# Tuning a minibinder against a PRELI/MSF1 domain

The starting design was a 63-residue minibinder, modelled with its opening loop along a strand of a PRELI/MSF1 domain-containing protein from Agaricomycetes. Its first helix covered a largely hydrophobic surface nearby, and its second reached the strand's end and the adjoining loop.

Target: MHFFSQAFQYDHPWTHVVIGMWHKYPNSKCTHVVSIDTIDRSVDPETGIIRTERVLGCKQKAPMWIVKLFGGSEDAFVREISFVDPATQNVTITSVNLSLSQFATCYEQIRYSPISPTQTLFSQTAEVQARMALWRSAADSLEKWLVQRFEQNAQLGKSGFTDVLRNLWEERHRASP

Starting binder: MLGWLRFKERAQDGSLELDDEFFEFSLEFVERKRTGGRADAERYYEERARYFQERYPDVEFEV

The predicted pose of the binder on its target:
């Protein structure tokens, strides 16, 4: 089993970060994300909580040894479920891989929560666990490659989202004539 | 009994305006519940559900 975690502070109010979250893609840093399909979205009539279920499509090359050992293609799909709670100002996002799921599970959790009126905390964890227990070296190699790719994509996402939030802020707070 | 306002899957999320309006709806719902109580919030929810169905006729909403 391999782990990744990070925490980061965005210098924007929580409400701005939530809007930016839905405007995140496309961006020039995250070119590997090629499709987003909203499967379900609802507003809870008791709490006002927004639940969103999406499938993200990614296109990213894999090394030949991955293709030969585990099969598959450049296409990868991820299932994402998020909750936006307007009363507590919390966002939770849980993601799991749909591609290669017979070989490994990649489980991700993201949280956005306010630190102050102008700052939002982002926290992210991921677990990668190979499902093939009989050959430890192959399982370990797959886990290492998957977690490394996840970390690389996470840094691209952090950089891209920083840009999206800044551009949206400037657009929405442009000096009036 | 008030149902959940939701829509069925789409092949591709094509409308950022819908996403923004859902968030604005969620925020206003909570504010109305706080200031005007459950009955006011439920009335607002039903009004916005009709609004979404009229504004986005190609989206299948369940109410």
């Amino acid at each position: 089993m391999h782990f990744f975690s990070q925490a980061f502070q965005y210098d924007h109010p929580w409400t701005h970060v939530v809007i930016g979250m839905w405007h995140k893609y496309p961006n020039s840093k995250c070119t590997h994300v090629v499709s987003i399909d909203t499967i379900d979205r609802s507003v809870d009539p008791e709490t006002g909580i927004i639940r969103t279920e999406r499938v993200l499509g990614c296109k990213q090359k894999a090394p030949m040894w991955i293709v030969k050992l585990f099969g598959g293609s450049e296409d990868a799909f991820v299932r994402e479920i998020s909750f936006v709670d307007p009363a507590t100002q919390n966002v939770t996002i849980t993601s799991v891989n749909l591609s290669l799921s017979q070989f490994a599970t990649c489980y991700e959790q993201i949280r956005y929560s306010p630190i102050s009126p102008t700052q939002t905390l982002f926290s992210q964890t991921a677990e990668v666990q190979a499902r093939m227990a009989l050959w430890r070296s192959a399982a370990d190699s797959l886990e290492k490659w998957l977690v490394q790719r996840f970390e690389q994509n996470a840094q691209l996402g952090k950089s891209g989202f920083t840009d999206v939030l800044r551009n949206l802020w400037e657009e929405r707070h442009r000096a009036s004539p | 009994m008030l149902g959940w306002l939701r829509f069925k899957e789409r092949a591709q999320d094509g409308s950022l305006e819908l996403d923004d309006e859902f968030f604005e709806f969620s925020l206003e719902f909570v504010e109305r519940k706080r200031t005007g109580g459950r009955a006011d919030a439920e009335r607002y929810y039903e009004e916005r559900a009709r609004y979404f169905q009229e504004r986005y006729p190609d989206v299948e909403f369940e109410v």

All structures and binding changes described here were computational predictions, not experimental observations.

## Round 1: W4T/S26L/Y45R

This combination was predicted to be severely damaging. Binder Trp4 and Tyr45 had packed around target Pro45, while binder Ser26 and Tyr45 hydrogen-bonded to the target backbone. The variant could not be placed reliably, leaving the responsible replacement unclear.

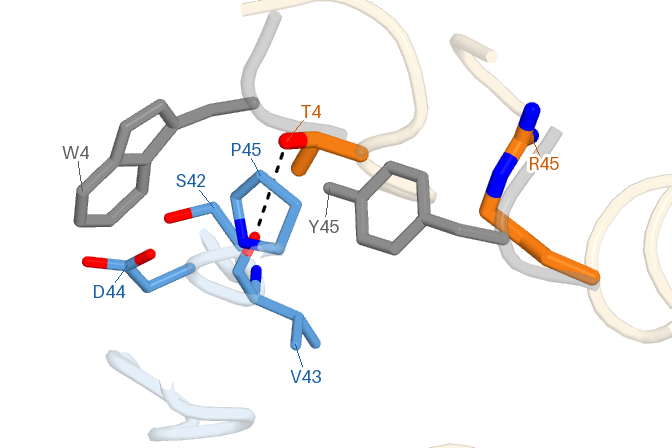
W4T and Y45R near target Ser42, Val43, Asp44 and Pro45, with old side chains gray, new ones orange and target residues blue. Dashes in these pictures mark polar contacts in a single prediction; some don't hold up in repeat predictions, and the text doesn't count them.

## Round 2: R10K/F22A/R38H

These replacements were predicted to be damaging. Binder Arg10 had only grazed the target, but Phe22 had rested on target Arg41 and Val43, and binder Arg38 had paired with target Glu46. Lost packing and charge were plausible causes, though no dependable pose emerged.

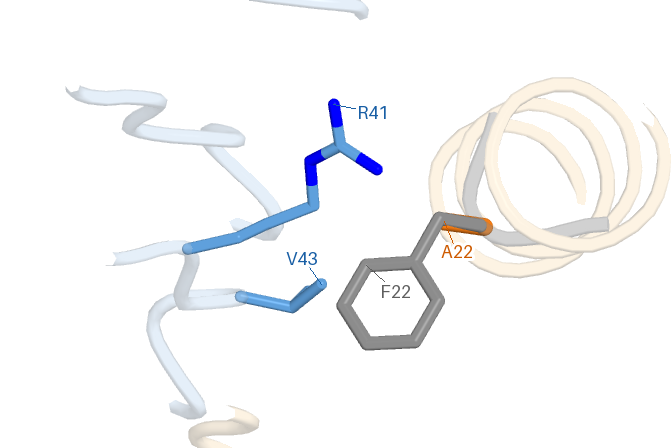
F22A beside target Arg41 and Val43.

## Round 3: D19W/S26W

The prediction for this pair was damaging. Tryptophan could not preserve binder Asp19's salt bridge to target Arg41, and may have been too bulky where binder Ser26 had met target Gly48 and Ile50. The new arrangement remained uncertain.

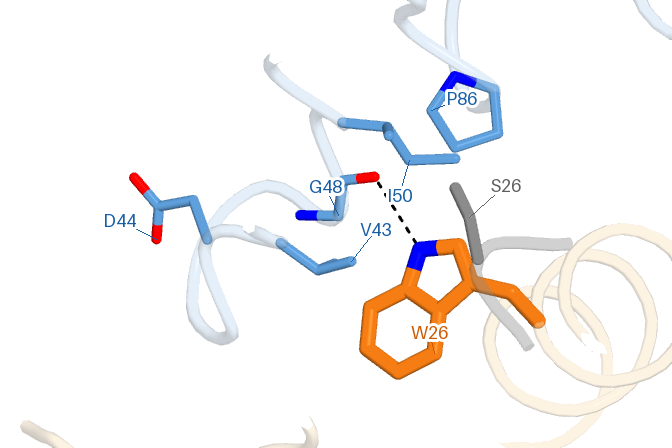
S26W among target Val43, Gly48, Ile50 and Pro86.

## Round 4: F23G/F25M

Together these were predicted to be highly damaging. Binder Phe23 had nestled among target Trp14, Thr15, Val18, Ile19, Trp22 and Val84, while binder Phe25 touched target Val43. Glycine probably left that hydrophobic patch uncovered, although there was no reliable structure to check.

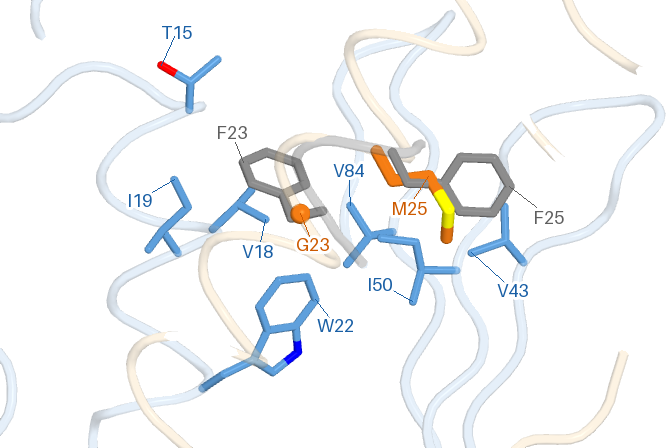
F23G and F25M with target Val18, Ile19, Trp22 and Val43.

## Round 5: F7L/F29Y/R38K

The model predicted a damaging effect. Binder Phe7 had packed against target Arg41, and binder Phe29 and Arg38 had engaged the target loop from Pro45 to Gly48. Without a trustworthy pose, the cost of these fairly conservative replacements went unexplained.

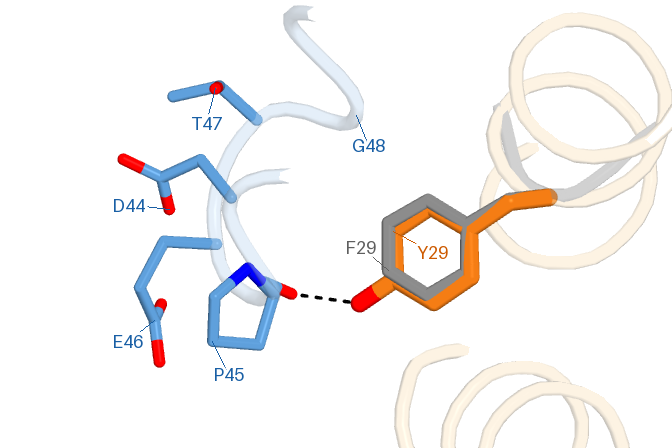
F29Y beside target Asp44 through Gly48.

## Round 6: A11S/Q12D

This pair was predicted to be tolerated, with no clear gain, and was not kept. Binder Ser11 brushed target Val34 through Asp37, while binder Asp12 found no stable partner. Both original residues had been peripheral, which may explain the indifference, although binder Arg6 also lost its salt bridge to target Asp40.

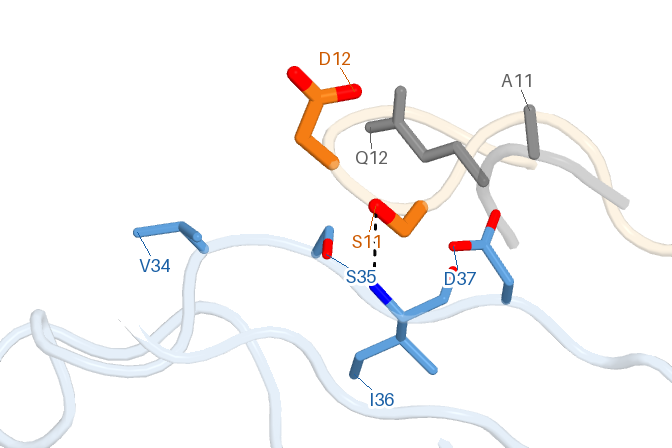
A11S and Q12D near target Val34 through Asp37, with the old binder overlaid on the new pose.

## Round 7: F22Q/F23I

A strongly damaging result was predicted. The binder gave up neighbouring rings, one against target Arg41 and Val43, the other against the patch around target Trp22. Polar glutamine and smaller isoleucine presumably covered these surfaces poorly, but their placement was unresolved.

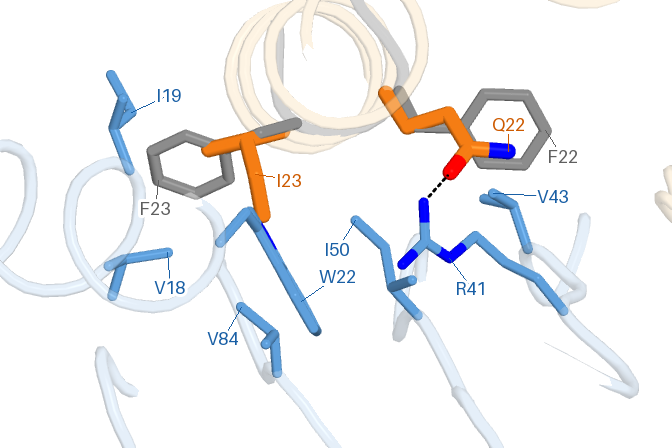
F22Q and F23I with target Ile19, Trp22, Arg41 and Val43.

## Round 8: F7Y

This replacement was predicted to be strongly advantageous and became the best design so far. Binder Tyr7 retained phenylalanine's backbone pairing and packing with target Arg41, and added a hydrogen bond to that residue. The hydroxyl likely supplied a polar contact without sacrificing the ring's fit.

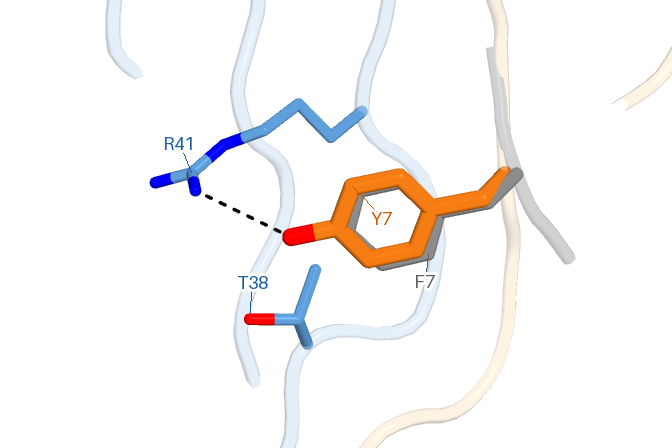
F7Y beside target Thr38 and Arg41.

## Round 9: Q12D/Y45P

Added to F7Y, these were predicted to be severely damaging. In that background, binder Gln12 had hydrogen-bonded to the backbones of target Tyr25 and Ile36, and binder Tyr45 to that of target Val43. Proline removed the ring and may have distorted the second helix, though no credible pose was obtained.

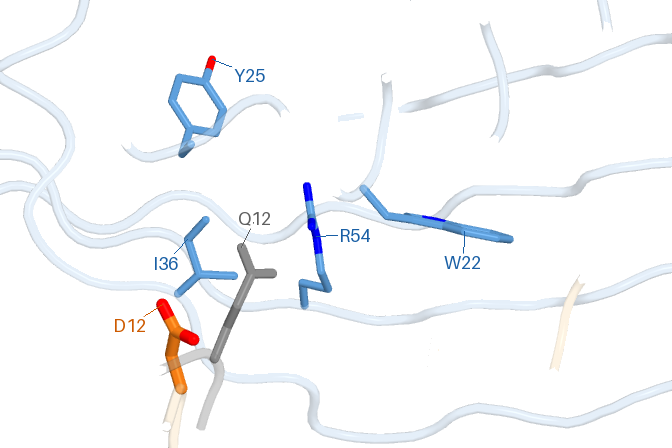
Q12D near target Trp22, Tyr25, Ile36 and Arg54.

## Round 10: R6P/Y45F

This pair was predicted to be very damaging. Proline could not reproduce binder Arg6's salt bridge to target Asp40, and phenylalanine lacked binder Tyr45's hydroxyl for bonding to target Val43. With the complex unresolved, either loss could have mattered.

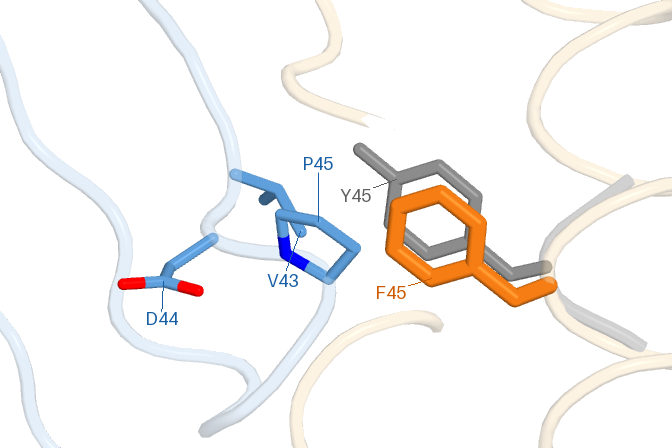
Y45F beside target Val43, Asp44 and Pro45.

## Round 11: Y7D/S26W

The predicted effect was heavily damaging. Aspartate removed binder Tyr7's ring from target Arg41, while tryptophan again put bulk at binder position 26, near target Ile50. Lost packing and crowding were both possible, but the model settled on no convincing pose.

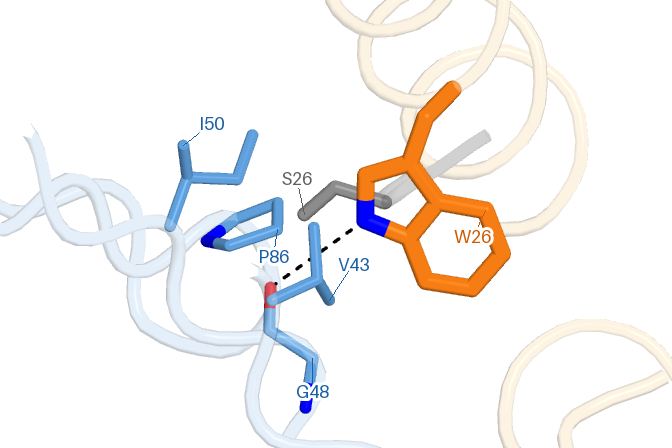
S26W with target Val43, Gly48, Ile50 and Pro86.

## Round 12: S15N/D20I/S26A

This set was predicted to be advantageous and was carried forward with F7Y. Binder Ile20 traded aspartate's hydrogen bond to target His23 and salt bridge to target Arg172 for packing against target Ile19 and Arg172. Binder Ala26 stayed against target Ile50 without serine's bond to target Gly48, and binder Asn15 skimmed target His23.

Elsewhere, binder Glu9 gained a salt bridge to target Arg41 and binder Leu16 reached target Leu168, while binder Phe29 lost some loop contact. Better hydrophobic coverage may have helped, but no replacement was tested alone.

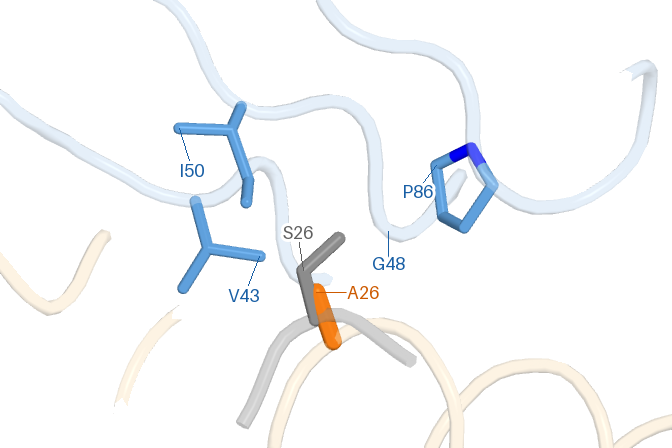
S26A among target Val43, Gly48, Ile50 and Pro86.

## Round 13: W4T/A11G

Predicted to be advantageous, this pair joined the best design so far. Binder Thr4 kept only target Pro45 from tryptophan's packing partners, while binder Gly11 formed a backbone hydrogen bond with target Ile36, which alanine had merely brushed. Glycine's flexibility may have let the loop pair further along the strand, although the two effects were not separated.

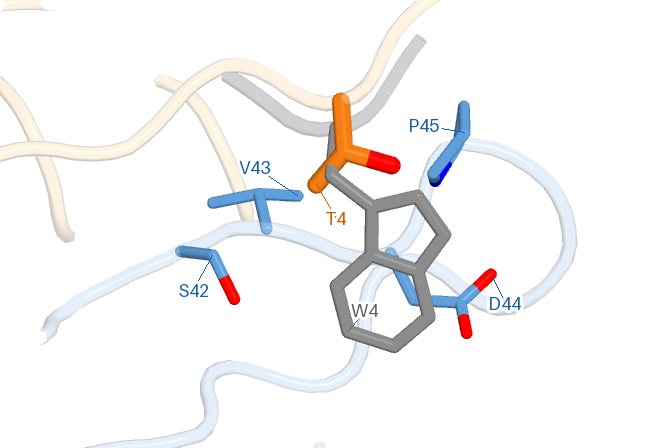
W4T near target Ser42 through Pro45.

## Round 14: Q12L

Leucine was predicted to be tolerated, without benefit, and was not adopted. Like binder Gln12, it lay against target Pro26, Ser35 and Ile36, but it replaced the hydrogen bond to target Val34 with packing. Other contacts shifted too, including loss of binder Tyr45's hydrogen bond to target Val43.

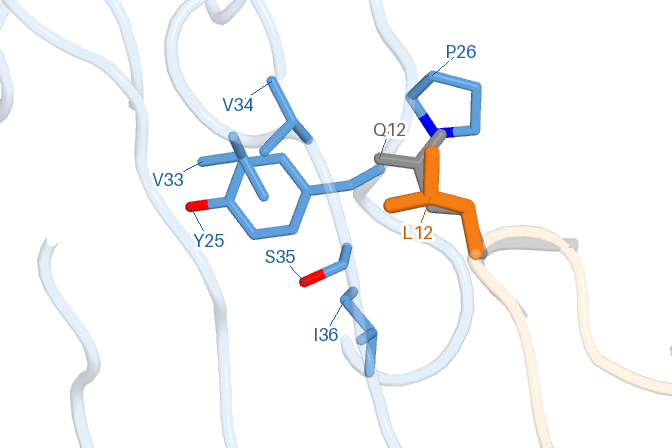
Q12L with target Pro26, Val34, Ser35 and Ile36.

## Round 15: Q12G

The prediction was neutral, so binder Gln12 stayed. Glycine kept none of its steady contacts with target Pro26 and Val34 through Ile36, suggesting that this side chain contributed little despite touching the target.

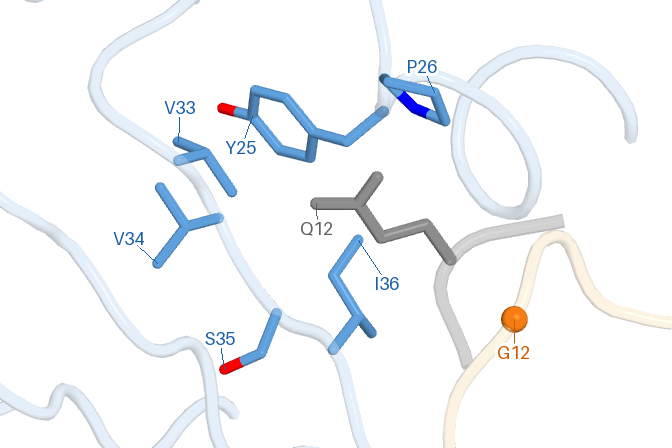
Q12G near target Pro26, Val34, Ser35 and Ile36.

## Round 16: Y45L

This single replacement was predicted to be severely damaging. Binder Tyr45 had packed against target Val43 and Pro45 and bonded to the Val43 backbone, whereas leucine made no lasting contact. New polar contacts from binder Thr4 and Lys33 did not compensate. Because round 14 lost the same hydrogen bond without evident cost, the ring's reach and packing probably mattered more.

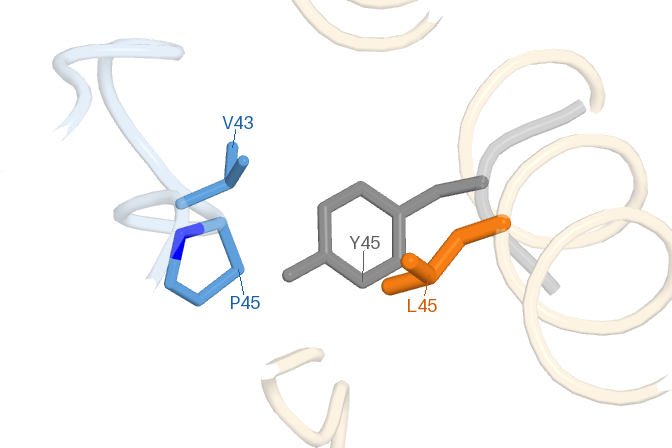
Y45L beside target Val43 and Pro45.

## Round 17: E9P/F23I

These replacements were predicted to be damaging and were dropped. Binder Pro9 still touched target Thr38 and Arg41 but lost glutamate's backbone hydrogen bond and salt bridge, consistent with proline lacking both an amide hydrogen and a charge. Binder Ile23 reached only target Trp14 and Ile19 within phenylalanine's broad patch. Binder Gly11's backbone bond also vanished, so both strand pairing and hydrophobic packing may have suffered.

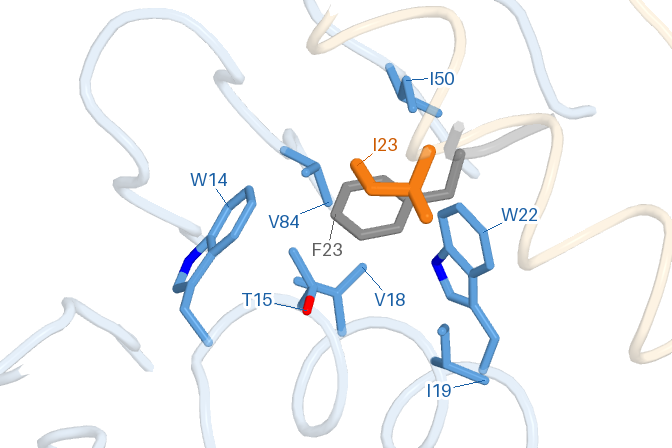
F23I among target Trp14, Val18, Ile19, Trp22 and Ile50.

## The final design and what the target wants

The best design overall came from round 13 and carried W4T/F7Y/A11G/S15N/D20I/S26A. It was predicted to bind far better than the start, with a confidently modelled interface.

Final binder: MLGTLRYKERGQDGNLELDIEFFEFALEFVERKRTGGRADAERYYEERARYFQERYPDVEFEV

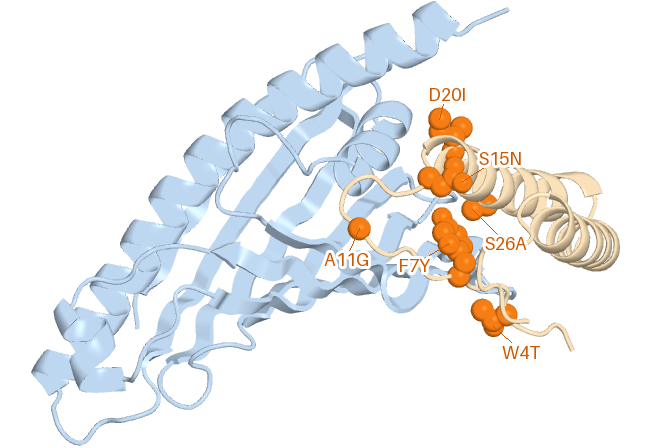
The final complex, with the target pale blue, the binder pale orange and side chains that differ from the start as orange spheres.

The predictions favored a binder loop whose backbone paired with the target strand from Ile36 to Val43, through binder positions 5, 7, 9 and 11. Tyrosine at 7, against target Arg41, was the only improvement isolated on its own. Binder Arg6, Glu9, Asp19 and Arg38 supplied complementary charges, while position 12 was permissive.

On the binder's helices, the predictions favored Tyr45 against target Val43 and Pro45. Combined replacements also pointed to aromatic rings at 22 and 23, a hydrophobic residue at 20 and a small one at 26. The clearest thing to avoid was trading Tyr45 for leucine. Shrinking Phe22 or Phe23, adding bulk at 26 and putting proline in the pairing loop also looked unfavorable, though each was seen only alongside other replacements.